Client: The target is an M48 family metallopeptidase from Paracoccaceae: MGKPLRLSVRFTGTRGCKISMGGSDRVVMTVAEGATSEDRVRWLTDWYRNQLKLRVAPRVGDWSERLDVQVPQWGVRQMRTKWGSCNPDKHLIWVNLELAKKPLQCLDYVILHEMAHFLSRRHNDLFIATLDRHMPGWRQVRADLNALPLIADAG

The starting minibinder is: MRIEELEVEFKGYRYAIYRVIKPSGRVIVNIFSLDFTEEGFKELYKDYKKGKVKPLRKRIYEFR

Consultant: All structures and effects of sequence changes here are computed predictions, not measurements.

Client: The first mutant has Arg59→Ala and Tyr61→Leu in the binder's fourth strand. Do they hurt binding?

Consultant: Neither original residue has a known partner, since the starting binder cannot be placed reliably. Yes, predicted binding suffers, and placement stays uncertain.

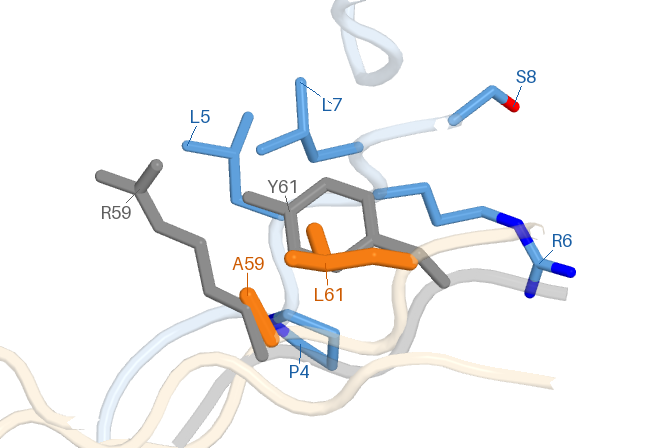
Tyr61→Leu and Arg59→Ala near target Pro4 to Ser8, with the old binder overlaid on the new pose, old side chains gray, new ones orange and target residues blue. Dashes in these pictures mark polar contacts in a single prediction; some don't hold up in repeat predictions, and the text doesn't count them.

Client: Does Arg26→Gln, in the third strand, make the binder less effective?

Consultant: Yes, less effective in the prediction. Neither version docks convincingly, so contacts cannot explain it.

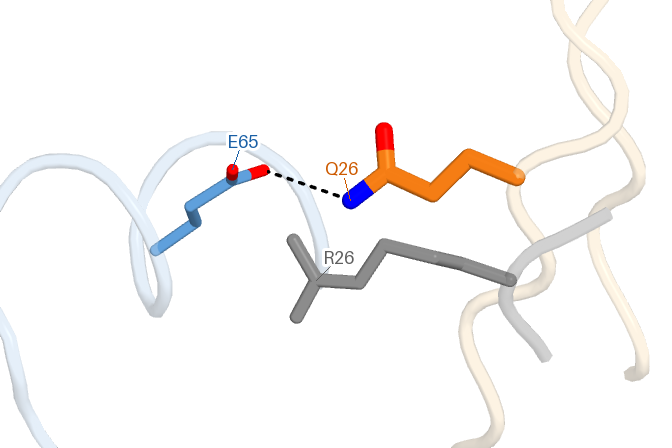
Arg26→Gln with target Glu65.

Client: Do Arg26→Glu and Asn30→Glu, both in that strand, bring stronger binding?

Consultant: No, modelled binding weakens. The strand becomes more negative, but no trustworthy pose shows whether that matters.

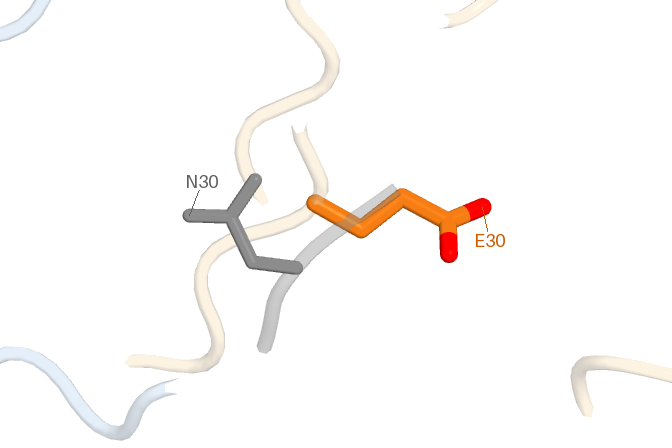
Asn30→Glu, with the old binder overlaid on the new pose and no target residue close enough to draw.

Client: Does Arg59→Glu reduce affinity?

Consultant: No, predicted affinity stays about level despite the reversed charge. The binder remains unplaced, and the start is still the running best.

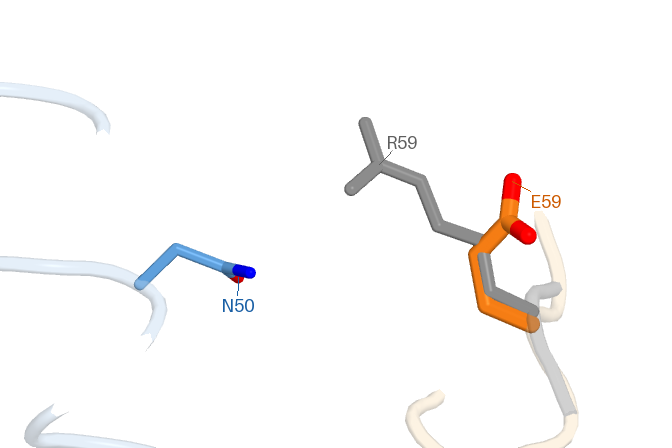
Arg59→Glu with target Asn50.

Client: How do Val29→Ala and Ser33→Glu, in the third strand, change affinity?

Consultant: They are predicted to lower it. Alanine favors strands less than valine, but neither change can be singled out.

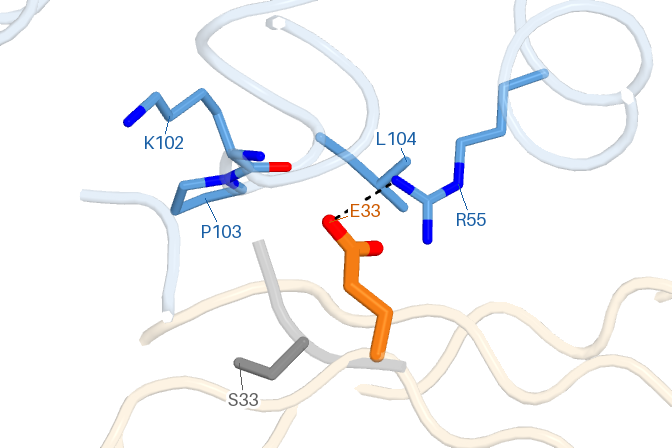
Ser33→Glu near target Arg55, Lys102, Pro103 and Leu104, with the old binder overlaid on the new pose.

Client: Would Asn30→Phe, with Glu38→Asp in a loop, help or hurt?

Consultant: Hurt, by the prediction, with no dependable interface to show why.

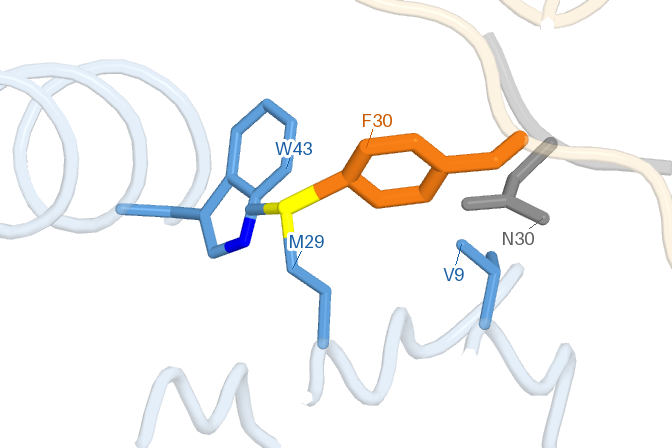
Asn30→Phe near target Val9, Met29 and Trp43, with the old binder overlaid on the new pose.

Client: Does Tyr61→Arg hurt binding?

Consultant: Yes, computed binding falls. The lost ring or added charge might matter, but the pose is too uncertain to tell.

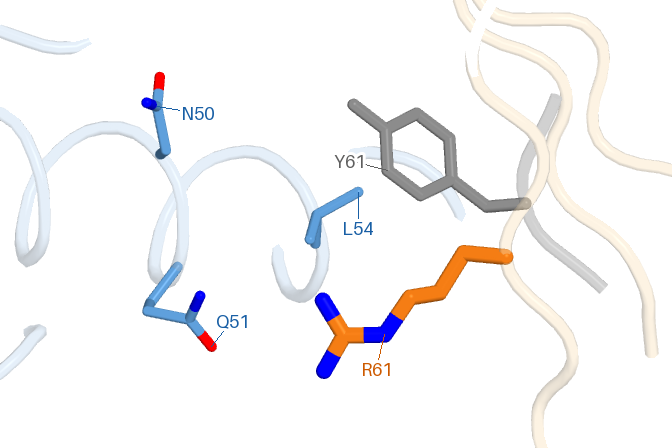
Tyr61→Arg with target Asn50, Gln51 and Leu54.

Client: Do Val20→Lys, in the second strand, and Asn30→Asp make the binder less effective?

Consultant: Yes, it is expected to bind less well, and it still lacks a clear site.

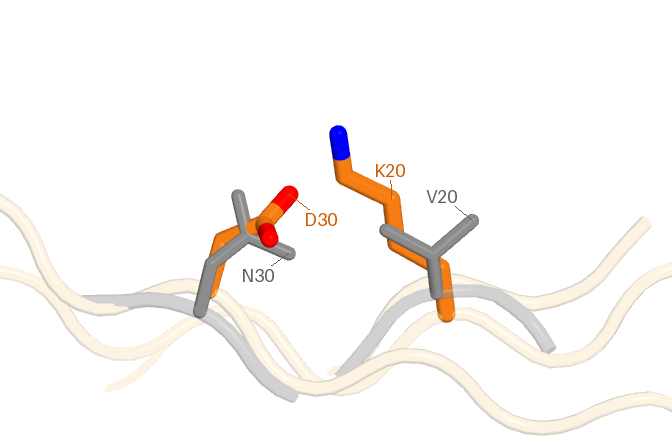
Asn30→Asp and Val20→Lys, with the old binder overlaid on the new pose and no target residue close enough to draw.

Client: Does Met1→Val, in the first strand, bring stronger binding than the running best?

Consultant: No, predicted binding roughly matches it, again without a settled pose. The starting sequence stays.

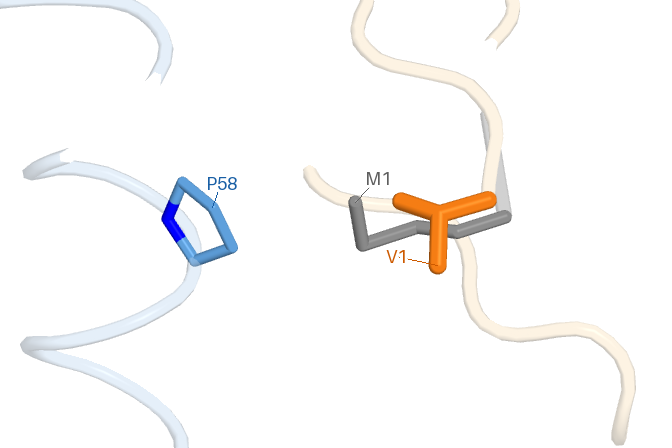
Met1→Val with target Pro58.

Client: Do Phe32→Gln in the third strand and Leu34→Val in the following loop reduce affinity?

Consultant: No, they raise predicted affinity, and this mutant becomes the running best. A credible pose emerges: Gln32 rests against target Trp74, while Val34 just grazes target Trp94. Shedding bulk may let the strand approach the target's own strand, though either change could be responsible.

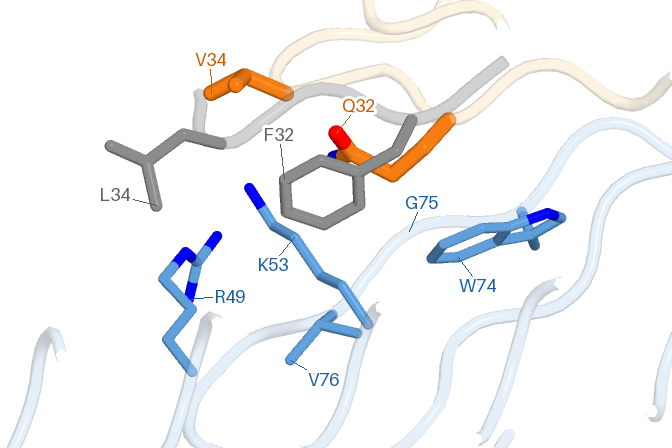
Phe32→Gln and Leu34→Val with target Arg49, Lys53, Trp74, Gly75 and Val76.

Client: Binder Val20 now sits against Ala57 and Pro58 in a target helix. How does Val20→Tyr change affinity?

Consultant: It lowers predicted affinity sharply, and the pose is no longer reliable. The ring is probably too large for a spot so close to the helix.

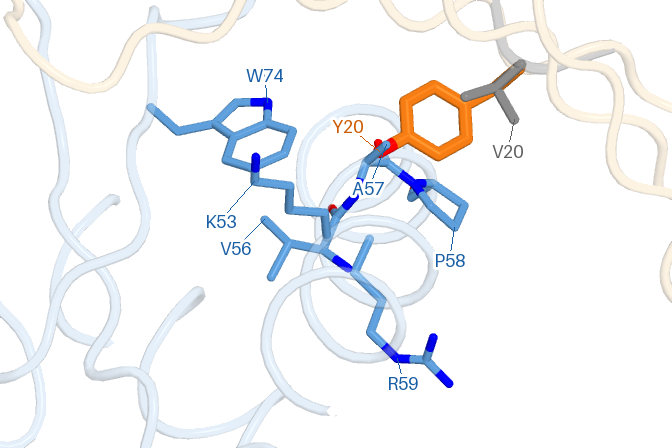
Val20→Tyr overlaid on the earlier design's pose, with target Lys53, Val56, Ala57, Pro58, Arg59 and Trp74.

Client: Would Gln32→Asp, at the contact with target Trp74, help or hurt?

Consultant: Hurt, and badly, in the prediction: the binder loses its defined placement. Aspartate is shorter and charged, so it may cover the tryptophan poorly and be costly to bury.

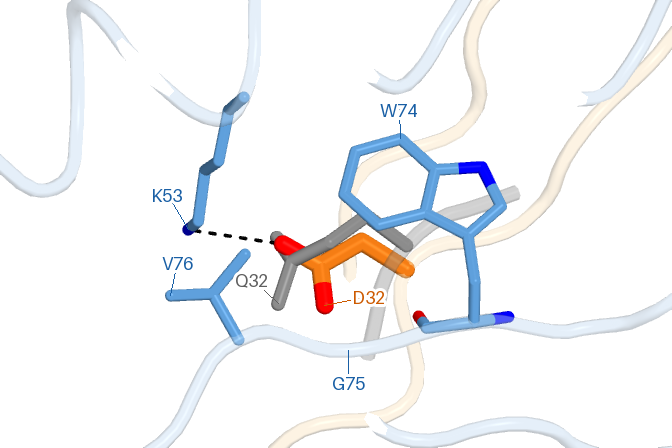
Gln32→Asp with target Lys53, Trp74, Gly75 and Val76.

Client: In the binder's loop, Phe36 lies against target Gln73 and Leu92, and Glu38 only brushes target Asp89 and Lys90. Do Phe36→Tyr and Glu38→Asp hurt binding?

Consultant: No, they help predicted binding, and both are kept. Tyr36 meets target Leu92 and Trp94, Asp38 packs against target Lys90 and forms a salt bridge with it, and Gln32 also reaches target Lys53. The charge pair plausibly contributes, but the credit cannot be divided. Asp38 appeared earlier in a mutant that fared worse, alongside Phe30 and without an established pose.

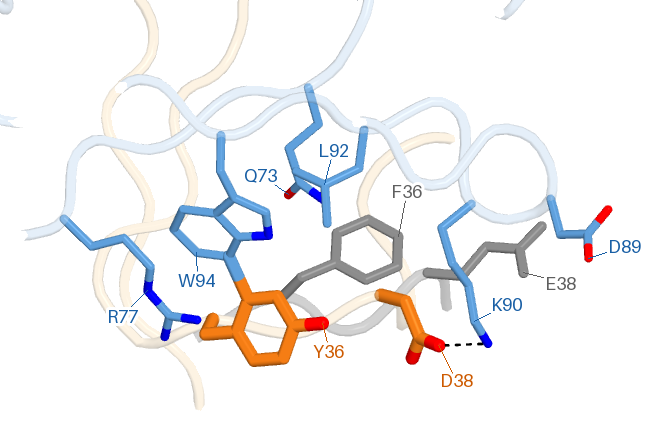
Phe36→Tyr and Glu38→Asp with target Gln73, Arg77, Asp89, Lys90, Leu92 and Trp94.

Client: Binder Ser33 touches target Gln73 and makes a backbone hydrogen bond with target Trp74, while binder Tyr61 leans on target Leu54. Do Ser33→Lys and Tyr61→His make the binder less effective?

Consultant: Yes, far less effective as modelled, with no secure pose left. Lysine might crowd the paired strands, or histidine might cover the leucine less well; this mutant cannot separate the two.

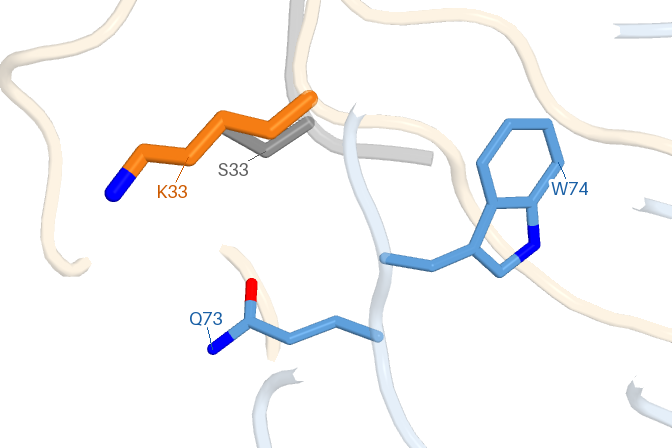
Ser33→Lys with target Gln73 and Trp74.

Client: Does Val20→Trp, facing target Ala57 and Pro58, bring stronger binding than the running best?

Consultant: No, predicted binding weakens greatly and the docking becomes uncertain. As with tyrosine, a large ring apparently does not fit where valine does.

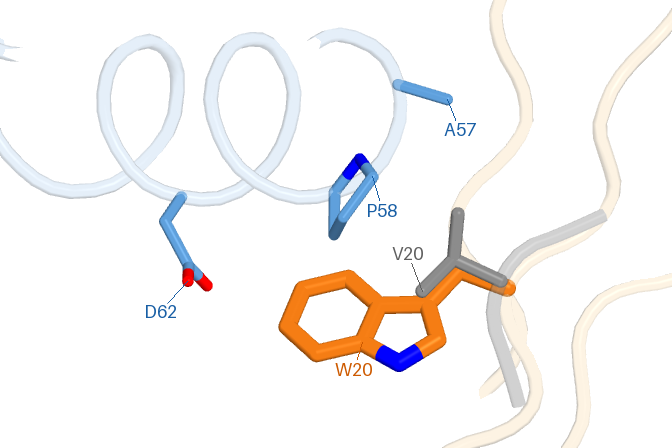
Val20→Trp with target Ala57, Pro58 and Asp62.

Client: Binder Tyr36 rests on target Leu92 and Trp94. Does Tyr36→Glu reduce affinity?

Consultant: No, it raises predicted affinity substantially, making this the running best. Glu36 gives up Leu92 but keeps Trp94, and lies against target Arg77 in a salt bridge. Elsewhere, binder Ile28 gains contact with target Glu65. Pairing with the arginine seems worth more than the aromatic packing it replaces.

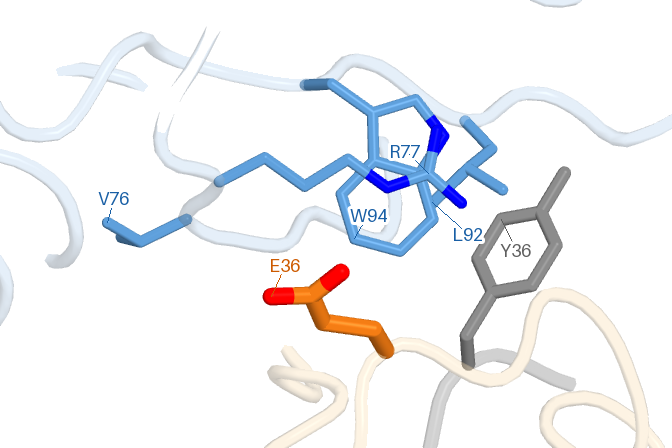
Tyr36→Glu with target Val76, Arg77, Leu92 and Trp94.

Client: Phe41, in the binder's helix, covers target Gln73 and Leu92. How does Phe41→Met change affinity?

Consultant: It is predicted to lower it, so Phe41 stays. Methionine keeps Gln73 but loses Leu92, which binder Asp38 now touches. Binder Asn30 shifts from target Val71 to Pro72, and binder Tyr45 meets Val71. These adjustments apparently do not make up for a broad, rigid ring over the leucine.

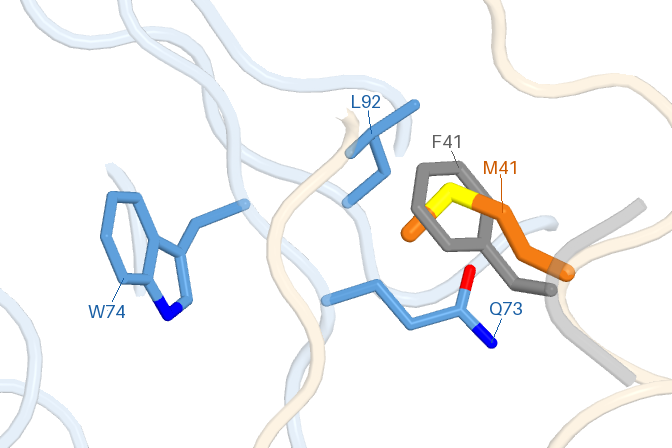
Phe41→Met with target Gln73, Trp74 and Leu92.

Client: Which design is best overall?

Consultant: The one carrying Phe32→Gln, Leu34→Val, Phe36→Glu (by way of tyrosine) and Glu38→Asp. It has a confidently modelled interface and far better predicted binding than the start: MRIEELEVEFKGYRYAIYRVIKPSGRVIVNIQSVDETDEGFKELYKDYKKGKVKPLRKRIYEFR

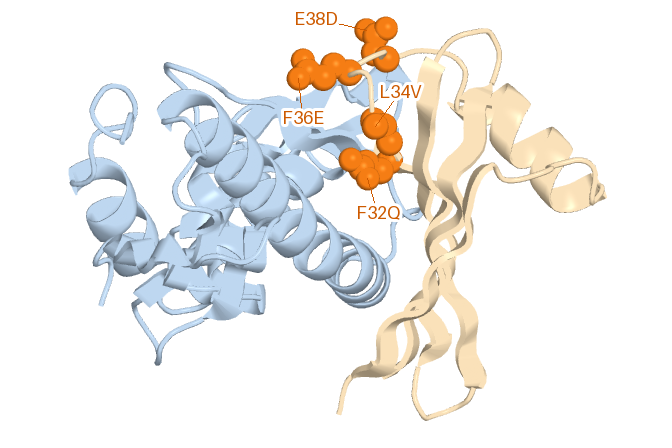
The whole final complex, with the target pale blue, the binder pale orange and side chains that differ from the start as orange spheres.

Client: What does this target want from a binder?

Consultant: The predictions favor a strand laid alongside target Trp74, held by backbone hydrogen bonds from binder Ile31 and Ser33. Neutral, polar side chains flank that tryptophan: Gln32 packs against it, and Asn30 hydrogen-bonds to it and to the backbone of target Ala57.

Along the target's helix, they favor compact Val20 against Ala57 and Pro58, with binder Met1, Ile3, Tyr18, Ile28 and Tyr61 adding packing. Over target Leu92, they prefer the ring of binder Phe41.

They also favor acidic binder residues at 36 and 38, facing target Arg77 and Lys90, with the clearest evidence for Glu36. Binder Glu5, Lys22 and Arg26 pair with target Lys53, Asp62 and Glu65 respectively, though these pairs are not probed in the final pose.

The predictions argue against large rings at binder position 20, aspartate at 32, methionine at 41, and Lys33 combined with His61.